Researcher: The target is structural protein 7, with the sequence MLYEYVATYGDKYRIDSFKGHRELRKDHLELLQGKVYYNSKNTLRIETTLLYEVGQFVSIGGYPYGGRKFRLLELSITDNPVLDKAEIISRKVKNDN

The starting minibinder is DLEAVAYQVIAEHSDYIFRGMLEVKVKGRKPNYVIYLTDKNDDDYSVIVYEKNGEVKVVMRKV

The two are predicted to dock like this:
Amino acid sequence: MLYEYVATYGDKYRIDSFKGHRELRKDHLELLQGKVYYNSKNTLRIETTLLYEVGQFVSIGGYPYGGRKFRLLELSITDNPVLDKAEIISRKVKNDN
Amino acid sequence: DLEAVAYQVIAEHSDYIFRGMLEVKVKGRKPNYVIYLTDKNDDDYSVIVYEKNGEVKVVMRKV
């Protein structure tokens, strides 16, 4: 079953729109099954078969550049968040129908 | 020492742009390291430095 999540990453950084997808990881280390897409100004979209609850903490991975801009390389699931309000805020089932 | 290995990785890739390093703390265990690099073609890489079964592992992936 494929799930679609929306996650916030707080307001410390800004991630501009990007093409394609980025990696989903556990704790910036373990590659998980999933793809991370740009969603909106302060949110990202995750497609994965893994089951998470709303409130699951996330952490952006990559590097800052120019002011508050951040180049996203991966989005991580974590139990030890660094950024305030960095978490999954919605879940829905994504059917292939 | 995983931190020392992480700095060796950075030094060995001096022809890449060093973007940053994360120290990933694991409860009750040594920290692991994630290094972000960009090559001359503007391709981004991550390098993960960790220990498995007493052996240091260095895994470099194009992101």

Modeller: All structures and binding effects here are computed predictions, not experimental measurements.

Researcher: The first trial is K27P, at a binder loop lysine with no lasting target contact. What happens?

Modeller: It ranks about the same, so the starting design remains the reference, the best so far against which each trial is compared. Pro27 makes no lasting contact either, and the loop seems to tolerate its stiffer backbone.

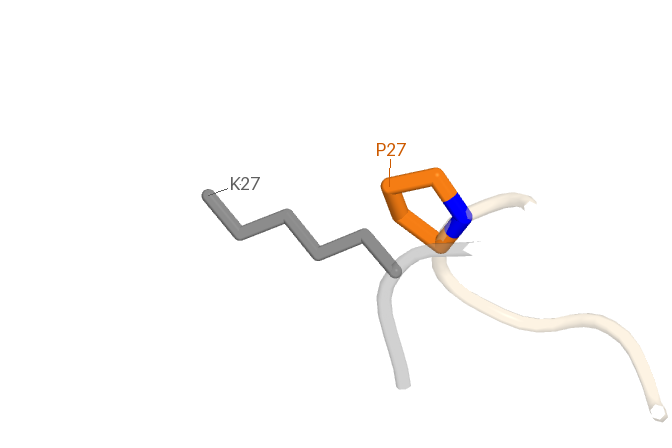
K27P, with the old side chain gray and the new one orange; target residues, blue in the close-ups, are too distant to appear here. Only one of the repeated predictions is pictured each time, with dashes for its possible hydrogen bonds; the text follows the consensus of the predictions, so the two can differ.

Researcher: In the binder's third strand, Ile48 rests against target Leu29. What does I48V do?

Modeller: It is predicted to strengthen binding and becomes the reference. Val48 still meets Leu29. Valine may fit there more comfortably, but the contacts don't explain the gain.

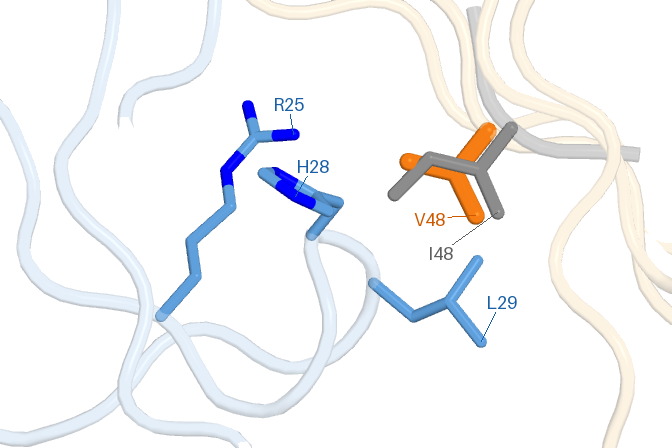
I48V beside target Arg25, His28 and Leu29.

Researcher: Binder Arg19, in the first strand, lies against target Tyr63 and near the positive charge of target Arg71. How does R19M fare?

Modeller: It ranks lower, so Arg19 stays. Methionine keeps the Tyr63 contact and removes the like-charge pairing, so the contacts offer no clear reason for the loss.

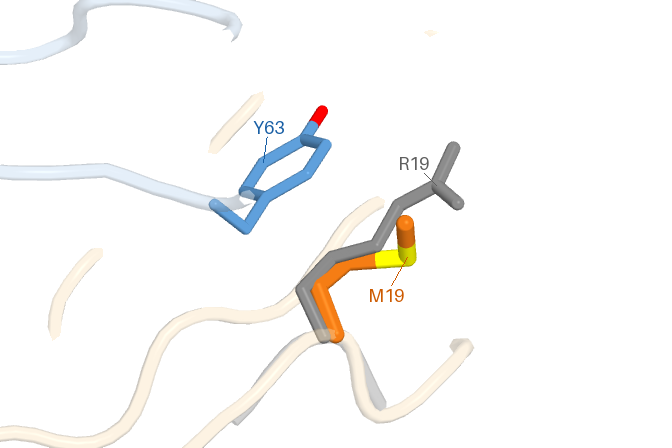
R19M with target Tyr63.

Researcher: Next come E3K and N32H together. In the binder, helix residue Glu3 has no stable target contact, while Asn32 in the second strand touches target Leu29.

Modeller: The modelled interaction gets stronger, and both swaps enter the reference. His32 keeps the Leu29 contact, leans on target Asp27 and hydrogen-bonds to its backbone. Binder Val24 shifts from target Leu29 to His28, and binder Val26 reaches Asp27. Binder Tyr36 gains a hydrogen bond to the target's Gly62 backbone, while binder Thr38 loses its bond to target Tyr63. Histidine's ring, able both to pack and to hydrogen-bond, is a plausible contributor, as Lys3 gains no contact, but neither swap is tested alone.

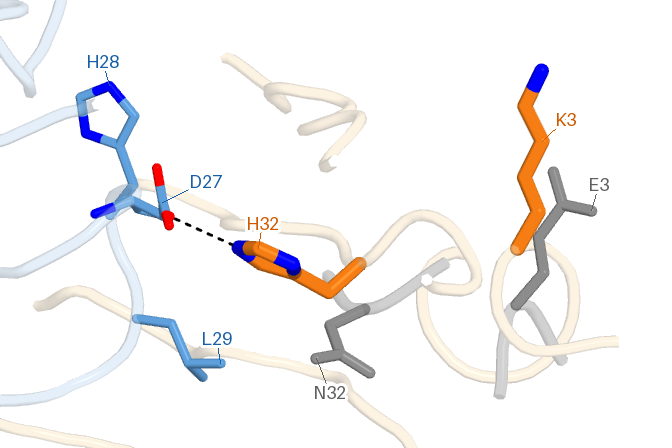
N32H and E3K, with target Asp27, His28 and Leu29.

Researcher: Binder Val48 sits against target Leu29. What about V48M?

Modeller: Predicted binding is essentially unchanged, and the reference keeps valine. Met48 touches both Leu29 and target Arg25, while binder Ser46 loses its hydrogen bond to Arg25, so the effects may cancel. Since methionine is tolerated, size alone is unlikely to explain valine's advantage over isoleucine.

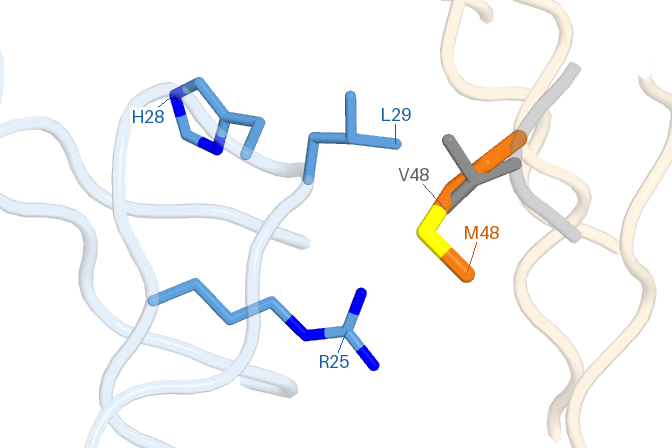
V48M near target Arg25, His28 and Leu29.

Researcher: Tyr50, in the binder's third strand, also touches target Leu29. How does Y50V compare?

Modeller: It ranks about level with the reference, which retains Tyr50. Val50 has no lasting target contact, and the bond from binder Ser46 to target Arg25 disappears again. Neither that bond nor the tyrosine's packing appears essential here.

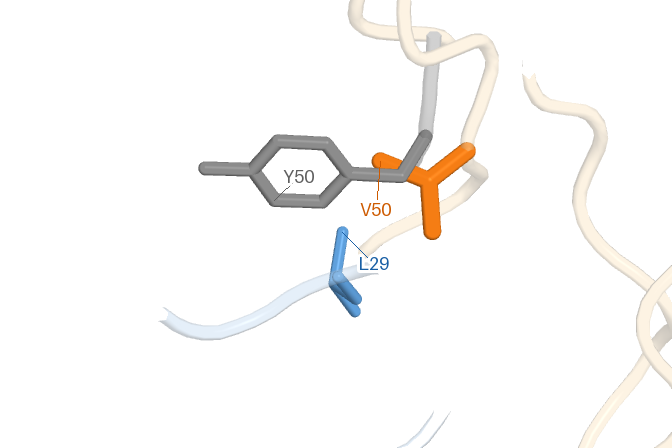
Y50V with target Leu29.

Researcher: Then S46T changes that third-strand serine, which hydrogen-bonds to target Arg25 in the reference.

Modeller: This swap is computed to be strongly favorable and is carried forward. Thr46 keeps the hydrogen bond and adds packing against target Leu73. Its extra methyl group probably supplies that contact, and its branched shape suits a strand. Elsewhere, binder Thr38 regains its bond to target Tyr63, and binder Arg61 and Val63 settle against target Glu23 and Arg22, respectively, although binder Tyr36 loses its bond to target Gly62.

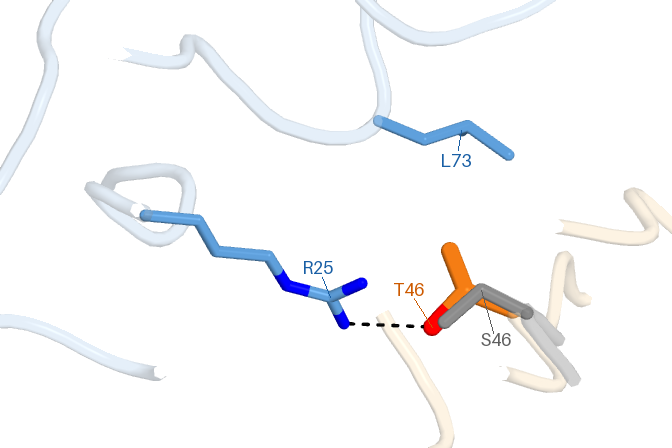
S46T with target Arg25 and Leu73.

Researcher: What about Y36R with D42M? Binder Tyr36, in the second strand, covers target Gly61, Gly62 and Leu73 and hydrogen-bonds to Glu74. Binder Asp42, in the third, forms a salt bridge with target Arg71.

Modeller: The pair ranks far lower and is dropped. The variant cannot be placed reliably on the target, so its contacts are unknown. Losing a flat ring over the glycines could be costly, as could losing the salt bridge, and this trial cannot separate them.

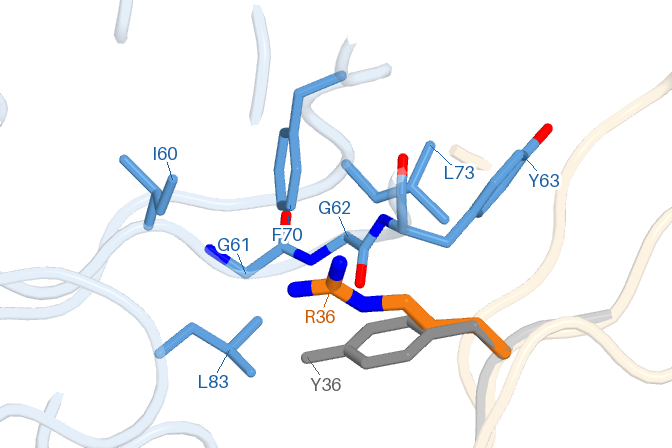
Y36R overlaid on the reference's pose, with target residues including Gly61, Gly62, Tyr63 and Leu73.

Researcher: Binder Tyr45, in the third strand, only grazes target Leu73. What follows from Y45R?

Modeller: It is predicted to weaken binding, so tyrosine stays. Arg45 has no stable target partner. Binder Tyr36 exchanges its hydrogen bond to target Glu74 for one to the Gly62 backbone and touches target Tyr63. Binder Val34 and Thr38 lose their contacts with target His28 and Tyr63, while binder Leu22 reaches target Val82. Tyr45 may therefore help position the binding face indirectly.

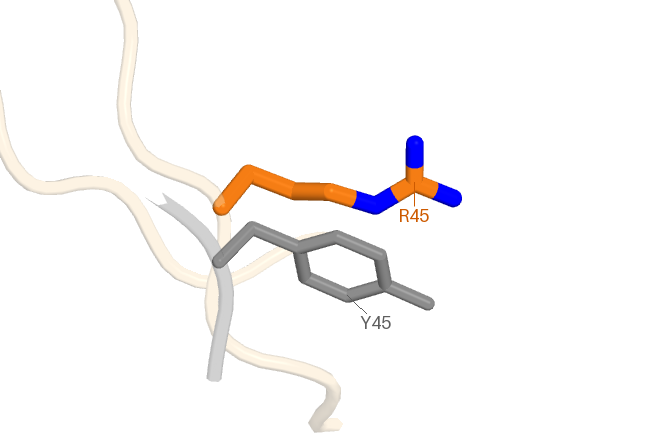
Y45R, with no target residue near enough to draw.

Researcher: Another trial combines E23H and Y50D. The binder's own Glu23, in the first strand, has no lasting target contact, and its Tyr50 touches target Leu29.

Modeller: Together they are computed to be unfavorable, and neither is kept. His23 gains no contact and Asp50 still meets Leu29, but binder His32 stops packing against target Asp27, and binder Thr46 loses its bond to target Arg25. Given that valine is tolerated at position 50, a charge beside leucine may matter more than the missing ring, though E23H could contribute.

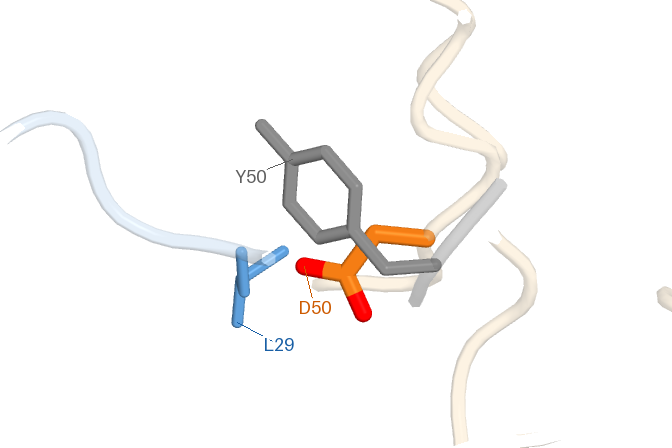
Y50D beside target Leu29.

Researcher: And E23I with V63L? This changes the same binder glutamate, along with the terminal loop valine that rests on target Arg22 and Leu73.

Modeller: The modelled interaction gets weaker, leaving the reference as it is. Leu63 keeps those partners, and Ile23 finds none. Binder Tyr36 bonds to the target's Gly62 backbone, but binder Thr46 loses its hold on target Arg25 and Leu73. The larger leucine might displace that part of the sheet, but its effect is not isolated.

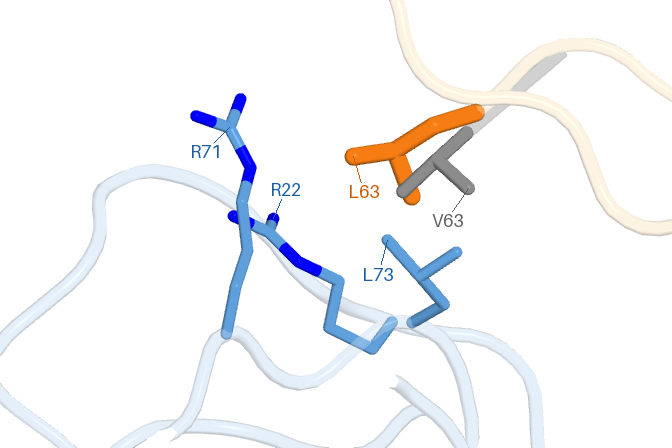
V63L with target Arg22, Arg71 and Leu73.

Researcher: In the binder's third strand, Asp44 hydrogen-bonds to target Tyr63 and fits against both it and Leu73. What does D44W do?

Modeller: It is predicted to weaken binding greatly, so Asp44 remains. No dependable bound arrangement emerges. Tryptophan's side chain cannot accept a hydrogen bond as aspartate does, and it is probably too bulky for this space.

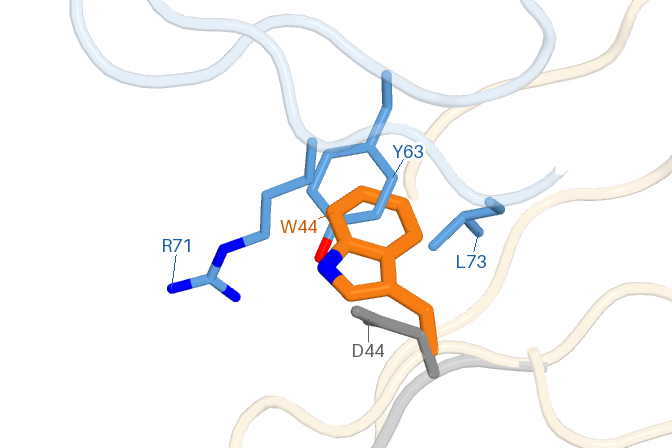
D44W overlaid on the reference's pose, with target Tyr63, Arg71 and Leu73.

Researcher: Binder Thr46 bonds to target Arg25 and touches Leu73. Where does T46R rank?

Modeller: Lower than the reference, which keeps threonine. Arg46 forms a salt bridge with target Glu74 and a hydrogen bond to the target's His28 backbone, but it leaves Leu73 and lies against the positively charged Arg25. The binder also gains contacts with target Asn80 and Val82, while losing the Thr38, Arg61 and Val63 contacts it acquired with threonine. Repulsion and lost packing probably outweigh the additions.

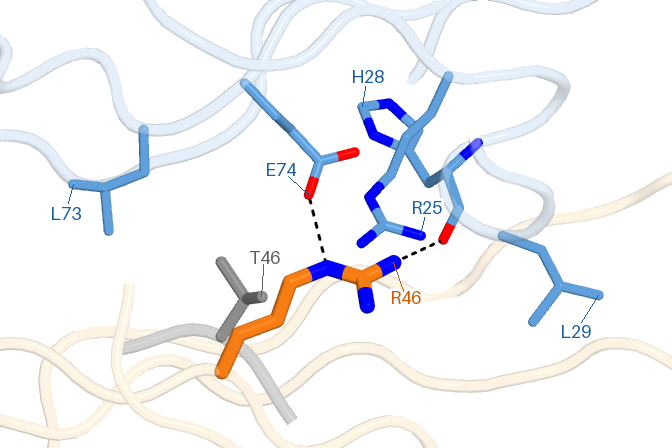
T46R among target Arg25, His28, Leu29, Leu73 and Glu74.

Researcher: What about D42E with D44T? Binder Asp42 pairs with target Arg71, while binder Asp44 bonds to target Tyr63 and touches it and Leu73.

Modeller: The combination is computed to be unfavorable and is set aside. Glu42 keeps the charge but loses the salt bridge, and Thr44 retains only the Leu73 contact. Other contacts shift too, with binder Tyr36 moving from target Gly61 toward Tyr63. Aspartate's short reach and carboxylate may suit both sites, though either swap could account for the decline.

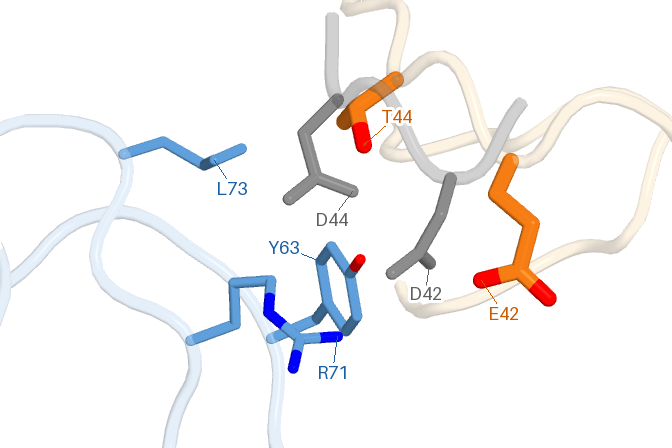
D44T and D42E, with target Tyr63, Arg71 and Leu73.

Researcher: Now R19M comes with R61A. Binder Arg19 lies on target Tyr63 near Arg71. Binder Arg61, in the fourth strand, packs and forms a salt bridge with target Glu23, close to target Arg25.

Modeller: This variant ranks lower, so both binder arginines stay. Met19 still touches Tyr63, and Ala61 has no lasting target contact. Losing the salt bridge may hurt, but R19M already ranks lower alone, so Arg61's contribution is unresolved.

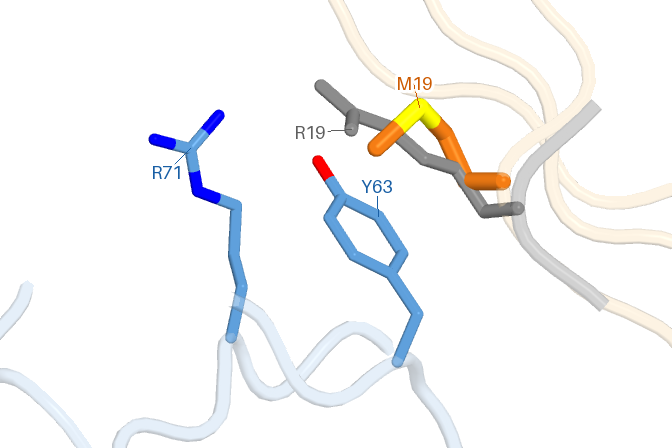
R19M with target Tyr63 and Arg71.

Researcher: How do V26L and R29V fare together? In a binder loop, Val26 touches target Asp27, and Arg29 forms a salt bridge with target Glu30.

Modeller: They are predicted to weaken binding and are not kept. Leu26 moves to target Asn80, while Val29 touches Asp27 and cannot form the salt bridge. Binder Val24 and His32 lose their packing against target His28 and Asp27, respectively. The lost charge pair or a rearranged loop could be responsible.

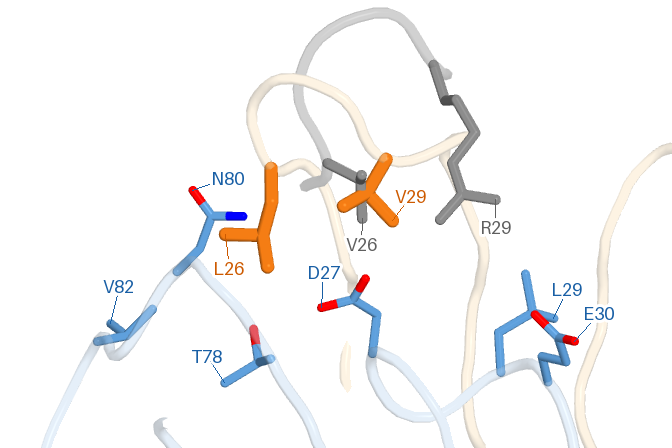
V26L and R29V, with target residues including Asp27, Glu30 and Asn80.

Researcher: Which design is best overall?

Modeller: The reference carrying E3K, N32H, S46T and I48V, which ranks far higher than the start and has a confidently predicted interface. Its sequence is DLKAVAYQVIAEHSDYIFRGMLEVKVKGRKPHYVIYLTDKNDDDYTVVVYEKNGEVKVVMRKV

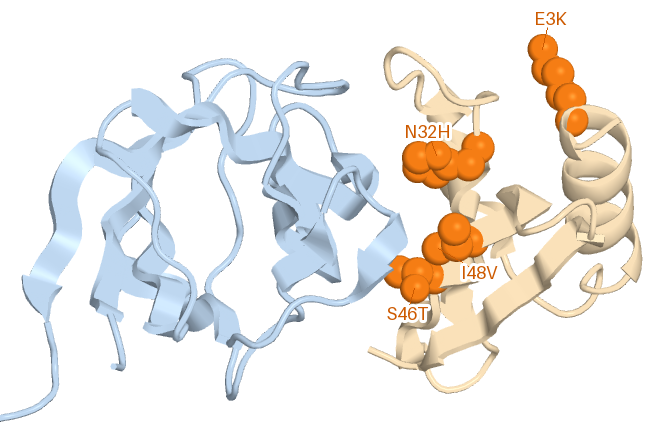
The whole final complex, with the target pale blue, the binder pale orange and the side chains that differ from the start as orange spheres.

Researcher: What does this target want from a binder?

Modeller: The predictions favor a sheet with compact polar side chains around target Leu73. The clearest cases are binder Thr46, which combines packing there with a hydrogen bond to target Arg25, and binder Asp44, which bonds to target Tyr63. Against target Leu29, valine or methionine at binder position 48 is preferred to isoleucine. Binder Arg19 and Tyr45 also rank above their tested replacements.

Paired swaps give less certain support for binder Tyr36 over the target's glycines, binder His32 beside target Asp27, and salt bridges from binder Asp42 and Arg29 to target Arg71 and Glu30.

In the binder, the predictions argue against tryptophan's bulk at position 44 and arginine's long, charged side chain at 46. More tentatively, they disfavor arginine at 36, a negative charge at 50, and enlarging the valines at 26 and 63.